Mutating a nanobody against a bacterial DUF86 protein

The nanobody in this study covered a mostly helical surface of a bacterial DUF86 domain-containing protein, where leucine, methionine, valine and tryptophan side chains lay among charged and polar ones.

Target sequence: MNSGDLQRIMHILTYCRDIESFIKRFGMDYQAFIMDRAYFNAVSMCILQIGELANGLSVEFREETKEQMQWDLIRGMRNWLAHAYTEMDENVIWETATNSIPVLLHFCKKVIAQVTNDKGL

Starting nanobody: QVQLVEYGGGSVQAGGYLRLSCVASGSTDRINIMGWYRQAPGKERELVASITRRGGTDYADSVKGRFTISRDNAKNTVYLQMNSLKPEDTAVYYCAAHRGFVGPTDYWGQGTQVTVSS

This is the structural model for those sequences.
Amino acid sequence: MNSGDLQRIMHILTYCRDIESFIKRFGMDYQAFIMDRAYFNAVSMCILQIGELANGLSVEFREETKEQMQWDLIRGMRNWLAHAYTEMDENVIWETATNSIPVLLHFCKKVIAQVTNDKGL
Amino acid sequence: QVQLVEYGGGSVQAGGYLRLSCVASGSTDRINIMGWYRQAPGKERELVASITRRGGTDYADSVKGRFTISRDNAKNTVYLQMNSLKPEDTAVYYCAAHRGFVGPTDYWGQGTQVTVSS
């Protein structure tokens, strides 16, 4: 994993934490999510940024971690956000934010912790 | 808890067409994304096309304009229309089901063979 990959993983983690913060702020409630454009847009923008950052990860890193993360699906999501924002499925975004993002957050923490341990810190 | 069964594979001449279907059964209420993957001999499995519950689609560059993914939510079925088939499309095609865009694939079908001869 190169330093560019590490930087991207750290930024992905930040966006995952932002999504957690928005859920805490606005509420873990699907009806609130679809009815409040600020809530929906805040979460969706974080997911877009995660998709862009994931697309920037090196091929080597994506191949090494493909058993843990479906990077091709994340790339597909970015393409939708880039081309057809109004076609986004609120259920897919909500499911991603509430169930997939916690898994990604944990993965990012493990990657960062592994790099720290490898350096003897 | 979710079962996926693919249908429609077979052999066809180059330039021909096939339509694959994938029927999902079981606890499908949290399945939001369906995808078609393929694996050619000696190659890694690759995502070919994906579709969300509302019909948003994405395609691999190698199949854009030739393949169309669609779904019938009432039948819990996803289709892959494959037109203008080429010998390089020869592979085992797998249906997959996902809860969201991030994380591991939740469920896989058994696969169906597609063979395109020149």

Nothing was measured: all structures were predicted, and each reported effect came from a computed assessment of the modelled interface. Residues are numbered sequentially along each chain, without an antibody numbering scheme. Each variant was made from, and compared with, the best design up to that point, called the baseline.

1. R54K+V102F changed the binder's Arg54 in CDR2, which touched target Asp89 and hydrogen-bonded to it and the Met88 backbone, and Val102 in CDR3, which rested on target Met69 and Ser100. Predicted affinity rose sharply, and this variant became the baseline. Lys54 kept only its contact with Asp89, while Phe102 reached a largely hydrophobic pocket lined by target Ile50, Ile74, Met77, Thr96, Ile101 and Leu104, and its backbone bonded to Ser100. Filling space beyond valine's reach was the likely benefit, although the mutations were not tested separately.

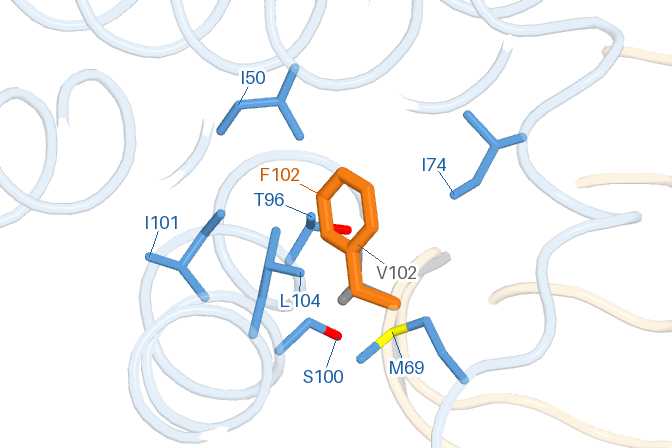
V102F, with the old side chain in gray, the new one in orange and target residues, including Ile50, Ile74 and Leu104, in blue. In every panel, a dashed line is a polar contact in that particular model; the text counts only contacts that most of the models share.

2. S50R+G103P replaced two small binder residues: Ser50 grazed target Leu73, and Gly103 lay loosely beside target Gln68 to Gln70 and Val103. The pair was predicted to impair binding and was dropped. Arg50 met target Trp80 and Pro103 met Gln70 and Leu73, but the nanobody shifted, and its Glu44 lost a salt bridge to target Lys66. The added bulk or stiffness may not have fitted the earlier orientation.

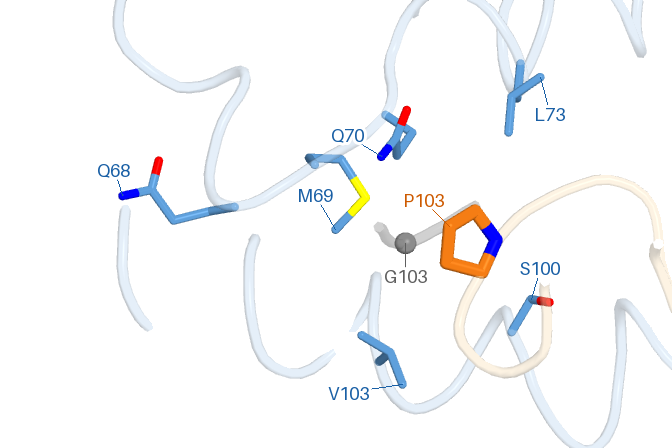
G103P beside target Gln70, Leu73 and Ser100.

3. D58S+H98V altered the binder's Asp58, which formed a salt bridge with target Arg75 and lay against Gly76, and His98, which touched target Leu73. Predicted affinity fell steeply, so the baseline stood. Val98 still reached Leu73, whereas Ser58 only brushed target Asn79 and His83. Loss of the charge pair was a plausible cause, though valine may have contributed.

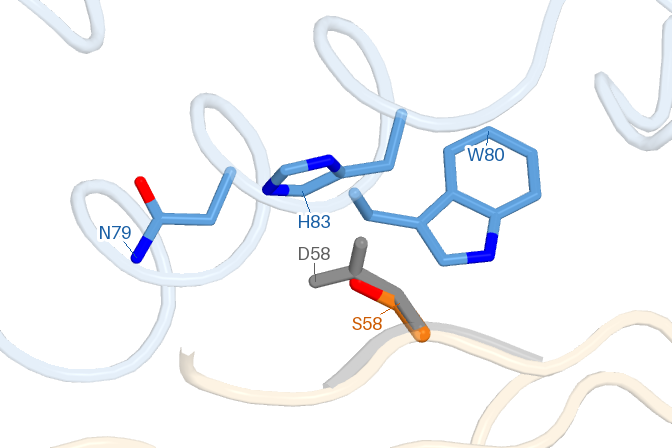
D58S near target Asn79, Trp80 and His83, with the old binder laid onto the new pose.

4. G100K+P104H changed two CDR3 residues with only glancing contacts, Gly100 near target Leu73, Thr96 and Ser100, and Pro104 near target Glu67, Gln68 and Gln70. The combination was computed to be strongly unfavorable and was discarded. Lys100 lay along target Glu95, Thr96 and Asn99, and His104 hardly reached Gln70. The binder moved, and its Asp58 lost the bridge to Arg75. Glycine and proline may have mattered mainly for the shape of the loop.

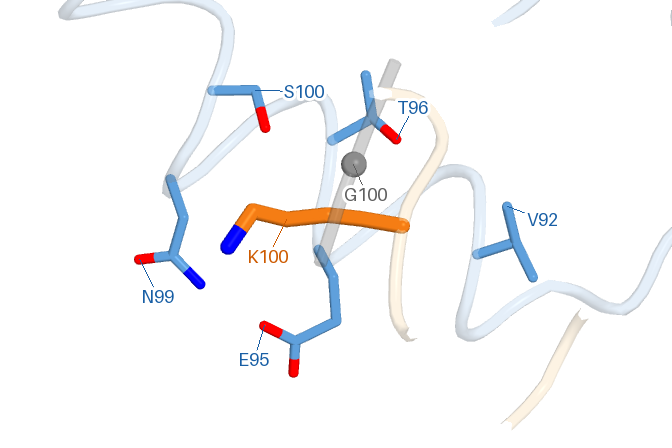
G100K with target Glu95, Thr96 and Asn99.

5. K54F+Y59I+F101L replaced the binder's Lys54, on target Asp89; Tyr59, just within reach of target Arg75; and Phe101, set against target Leu73, Met77, Trp80 and Val92. Predicted affinity fell, and the baseline was kept. Phe54 stayed on Asp89, Ile59 had no lasting contact, and Leu101 touched Met77, Trp80 and Thr96 but no longer Leu73 or Val92. Leucine perhaps covered this patch less well than a ring, and Phe54 offered the acidic Asp89 no complementary charge.

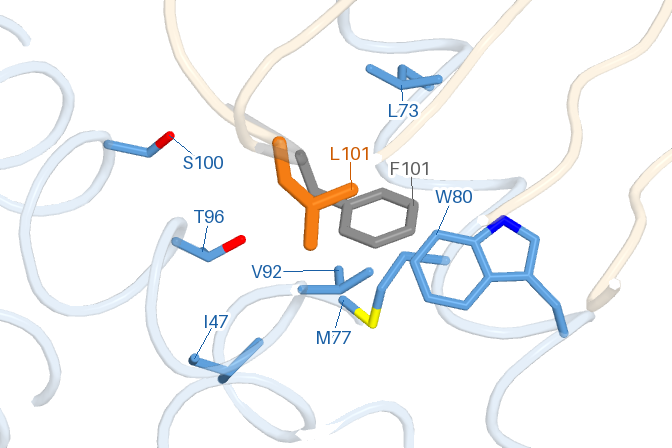
F101L among target Leu73, Met77, Trp80 and Val92.

6. R30Y+T52R+G100R involved all three CDRs. Arg30 had a salt bridge to target Glu95 and a hydrogen bond to Asn99, Thr52 touched target Trp80, and Gly100 made little contact. The variant was predicted to impair binding and was set aside. Arg52 touched target Trp80 and Val92, and Arg100 reached target Asn99, Ser100 and Val103, but Tyr30 found no steady partner. The binder's Asn32 and Ile33 also left Val92, so the losses apparently outweighed the gains.

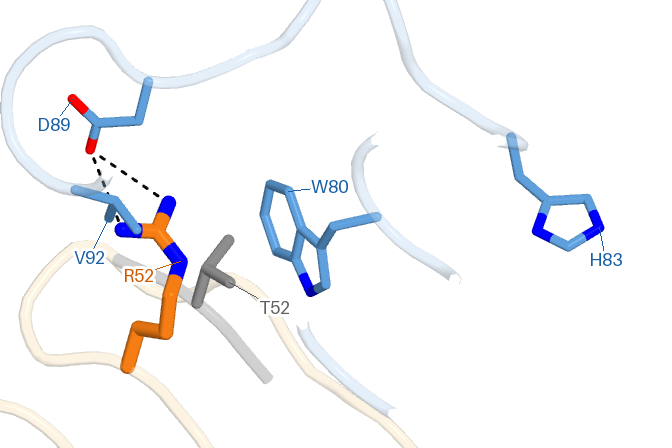
T52R near target Trp80, Asp89 and Val92.

7. R30K+D58P+F102Y changed the binder's salt-bridge partners for target Glu95 and Arg75, along with the phenylalanine in the pocket. The result was computed to be unfavorable, leaving the baseline in place. Lys30 touched Glu95 and Pro58 touched target Trp80, neither forming a bridge. Tyr102 reached target Ile47, Gly51 and Leu81 and hydrogen-bonded to the Ile47 backbone. Burying a hydroxyl or giving up Asp58 could each have been costly.

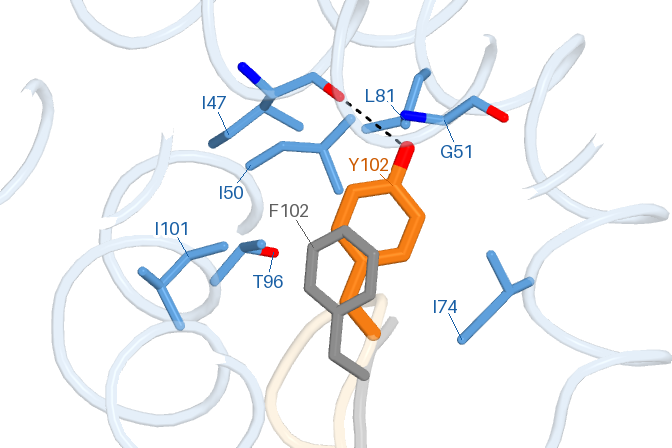
F102Y among target Ile47, Ile50, Gly51 and Ile74.

8. S50R+F101R put arginine in place of the binder's Ser50, at the edge of target Leu73, and Phe101, on the patch around target Met77 and Trp80. Predicted affinity fell drastically, and neither mutation was kept. The nanobody could not be placed reliably, so no new contacts could be read. A charge on that nonpolar patch was a reasonable suspect, but Arg50 could not be excluded.

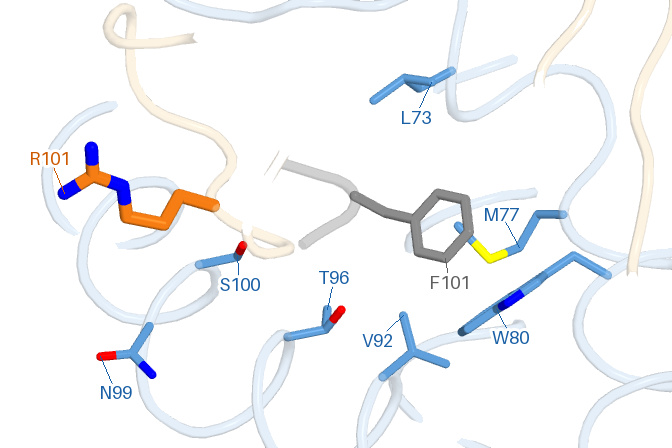
F101R laid onto the earlier design's pose, near target Leu73, Met77, Trp80 and Val92.

9. H98L+G103L introduced leucines into CDR3 at His98, which lay on target Leu73, and Gly103, which skimmed the surface around target Gln70. They were predicted to impair binding severely and were rejected. Leu98 remained on Leu73 and Leu103 met target Asn99 and Ser100, while the binder lost its bridge to Arg75 and the bond from the Phe102 backbone to Ser100. A side chain at position 103 may have disturbed the seating of its neighbor.

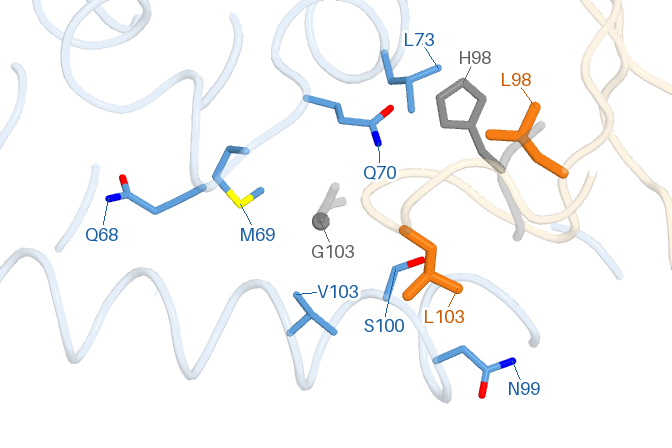
G103L and H98L with target Gln70, Leu73, Asn99 and Ser100.

10. K54R+F102T restored the binder's original arginine beside target Asp89 and exchanged the pocket-filling Phe102 for a small polar residue. Predicted affinity fell, and the baseline held. Arg54 recovered its hydrogen bonds and added a salt bridge to target Glu90, but Thr102 touched only target Ser100 and Val103. A loss despite richer contacts at position 54 suggested that the pocket mattered more.

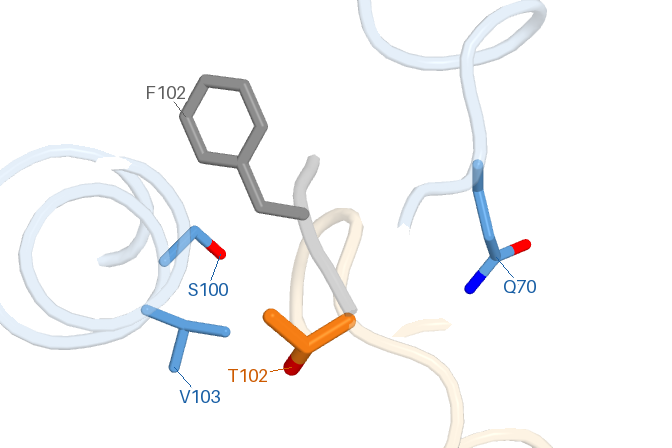
F102T near target Gln70, Ser100 and Val103, with the old binder laid onto the new pose.

11. R30K+G56D changed the binder's Arg30, bonded to target Glu95 and Asn99, and Gly56, which had no consistent contact. This pair was predicted to improve binding, and both entered the baseline. Lys30 merely touched Glu95, while Asp56 lay against target Trp80. New hydrogen bonds joined the binder's Thr57 backbone to Trp80 and its Tyr37 to target Gln70. These gains may have more than repaid the bonds lost with arginine.

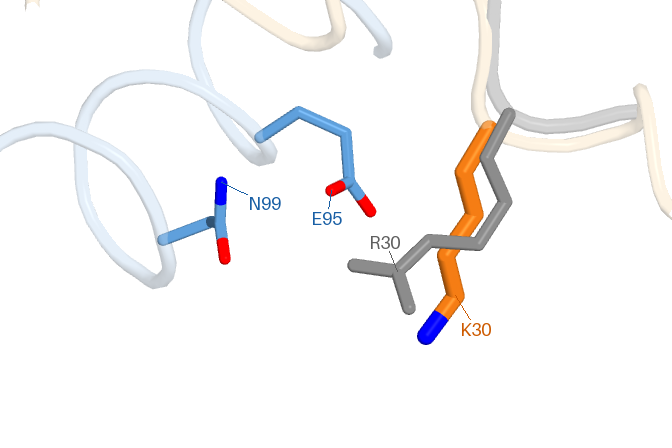
R30K beside target Glu95 and Asn99.

12. D58W+H98L replaced the binder's Asp58, now touching target Gly76 and Trp80 as well as bridging to Arg75, and His98, still on target Leu73. The change was computed to be unfavorable and was not adopted. Leu98 kept the Leu73 contact, but Trp58, for all its size, lay only on Gly76. The missing salt bridge again offered a likely explanation.

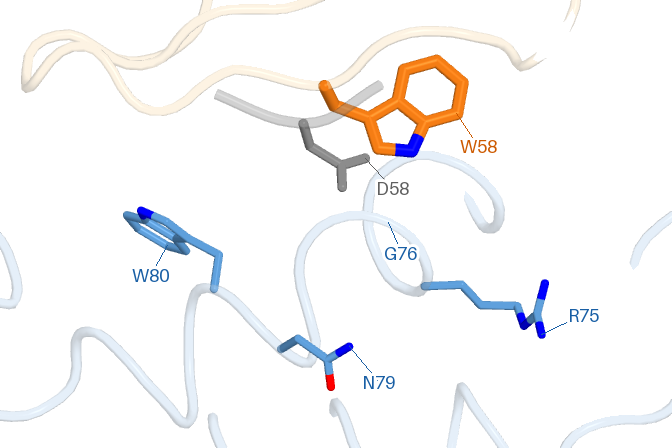
D58W with target Arg75, Gly76, Asn79 and Trp80.

13. D58V+F102L placed aliphatic side chains at the binder's Asp58, the partner of target Arg75, and Phe102, deep in the pocket. Predicted affinity fell, with no change of baseline. Val58 touched target Gly76 and Met77. Leu102 still reached target Ile47, Ile50, Ile74 and Thr96, but not Met77, Ile101 or Leu104. A less completely filled pocket and the lost charge pair could both have contributed.

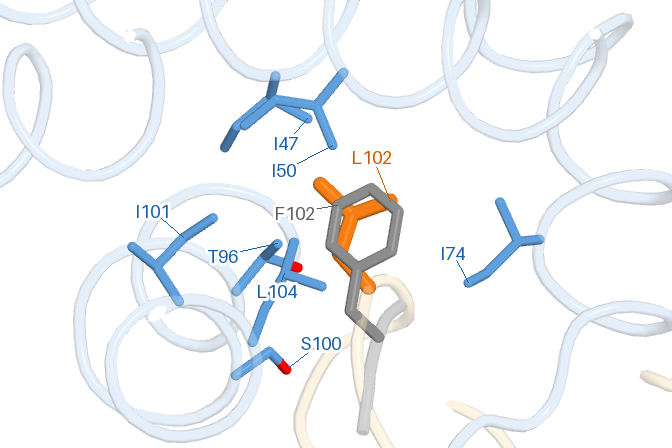
F102L among target Ile47, Ile50, Ile74 and Leu104.

14. D56G+H98L+D106Y removed the binder's Asp56 side chain from target Trp80, changed His98 on target Leu73, and replaced Asp106, which had no stable contact. The set was computed to be strongly favorable and became the baseline. Gly56 made little contact, Leu98 stayed on Leu73, and Tyr106 settled against target Gln70 and Leu73. The nanobody shifted, bringing its Tyr37 onto Leu73 as well and taking its Lys30 off target Glu95. A nonpolar cluster around Leu73 probably helped. H98L had appeared in two unfavorable variants, which hinted at a role for Tyr106 without isolating it.

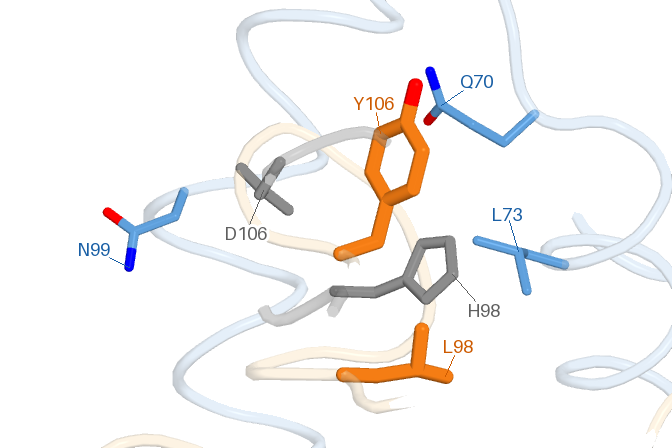
H98L and D106Y with target Gln70, Leu73 and Asn99.

15. T57I+F101L+F102Y altered the binder's Thr57, which grazed target Trp80 and Ala84, and both CDR3 phenylalanines. Phe101 now lay among target Met77, Trp80, Met88, Val92, Ile93 and Thr96, and Phe102 occupied the pocket. Predicted affinity fell sharply, and the variant was dropped. Ile57 made no steady contact, and Leu101 gained target Leu81 but lost Met88 and Ile93. Tyr102 bonded to the backbone of target Ile47 and Gly51 and gave up the bond to Ser100. As in variant 7, the hydroxyl may have drawn the ring into a less suitable position.

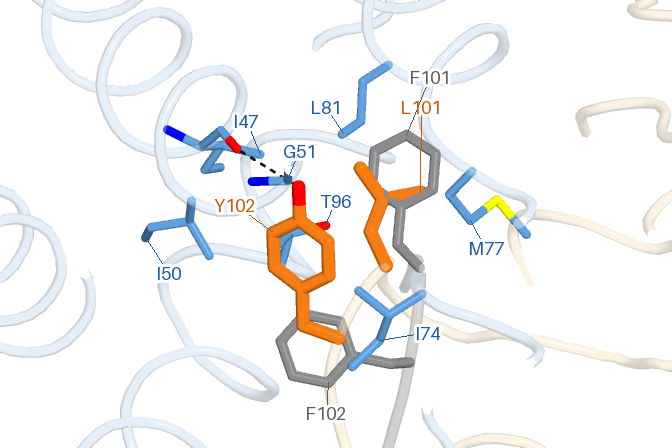
F102Y and F101L among target Ile47, Gly51, Met77 and Leu81.

16. I33V+K54H+F102L changed the binder's Ile33, on target Val92; Lys54, on target Asp89; and Phe102, against target Ile74, Met77, Leu104 and their neighbors. Together they were predicted to impair binding greatly, and the baseline remained. No dependable arrangement of the complex emerged, so contacts could not explain the result. Trimming two hydrophobic side chains at once was one possible cause.

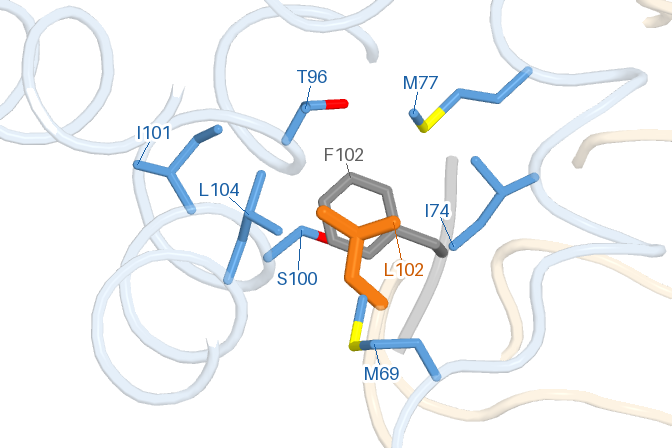
F102L with target Met69, Ile74, Met77 and Leu104.

17. S50R+Y106H replaced the binder's Ser50, now hydrogen-bonded to target Trp80, and Tyr106, on target Gln70 and Leu73. This variant was computed to be unfavorable and was not kept. Arg50 lay against Trp80 and bonded to the backbone of target Gly76, which lost contact with the binder's Leu47. His106 kept both of tyrosine's partners. Arginine may have crowded the interface, or the smaller, more polar histidine may have covered Leu73 less well.

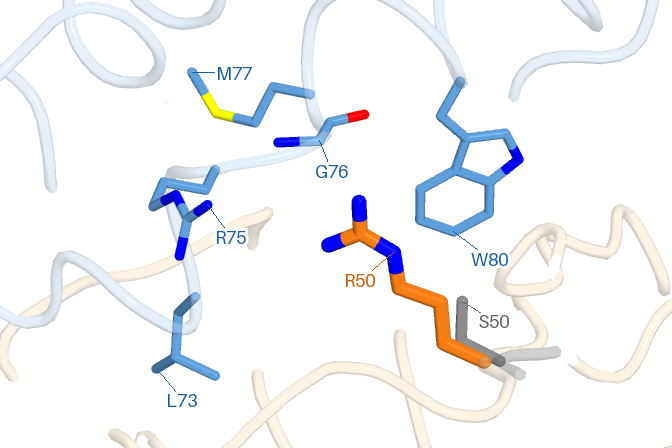
S50R near target Leu73, Gly76 and Trp80.

The best design was variant 14, which carried R30K+R54K+H98L+V102F+D106Y relative to the starting nanobody. Its predicted binding was much better than at the start, and its interface was modelled with confidence.

Final nanobody: QVQLVEYGGGSVQAGGYLRLSCVASGSTDKINIMGWYRQAPGKERELVASITRKGGTDYADSVKGRFTISRDNAKNTVYLQMNSLKPEDTAVYYCAALRGFFGPTYYWGQGTQVTVSS

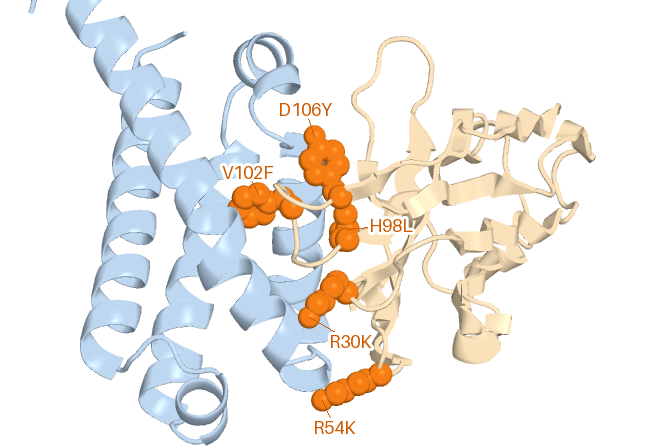
The whole final complex, with the target in pale blue, the binder in pale orange and the side chains that differ from the start as orange spheres.

Against this target, the predictions favored a CDR3 with two adjacent phenylalanines: Phe101 on the patch formed by target Met77, Trp80 and Val92, and Phe102 in the pocket by target Ile74 and Leu104, with their backbones bonded to target Thr96 and Ser100. They also favored nonpolar and aromatic cover for target Leu73, supplied by the binder's Leu98 and Tyr106 with framework Tyr37 and Trp108. Polar contacts surrounded this core. The binder's Asp58 paired first with target Arg75 and finally with Asn79 and Trp80, and its Glu44, Arg45 and Arg99 ended in salt bridges. The original bridge from binder position 30 to target Glu95 appeared dispensable.

The predictions disfavored every variant that replaced Phe101, Phe102 or Asp58, put arginine at binder position 50, or substituted the CDR3 glycines at 100 and 103, even when new contacts appeared. Because mutations always came in groups, these were recurring patterns, and no single substitution's effect was established alone.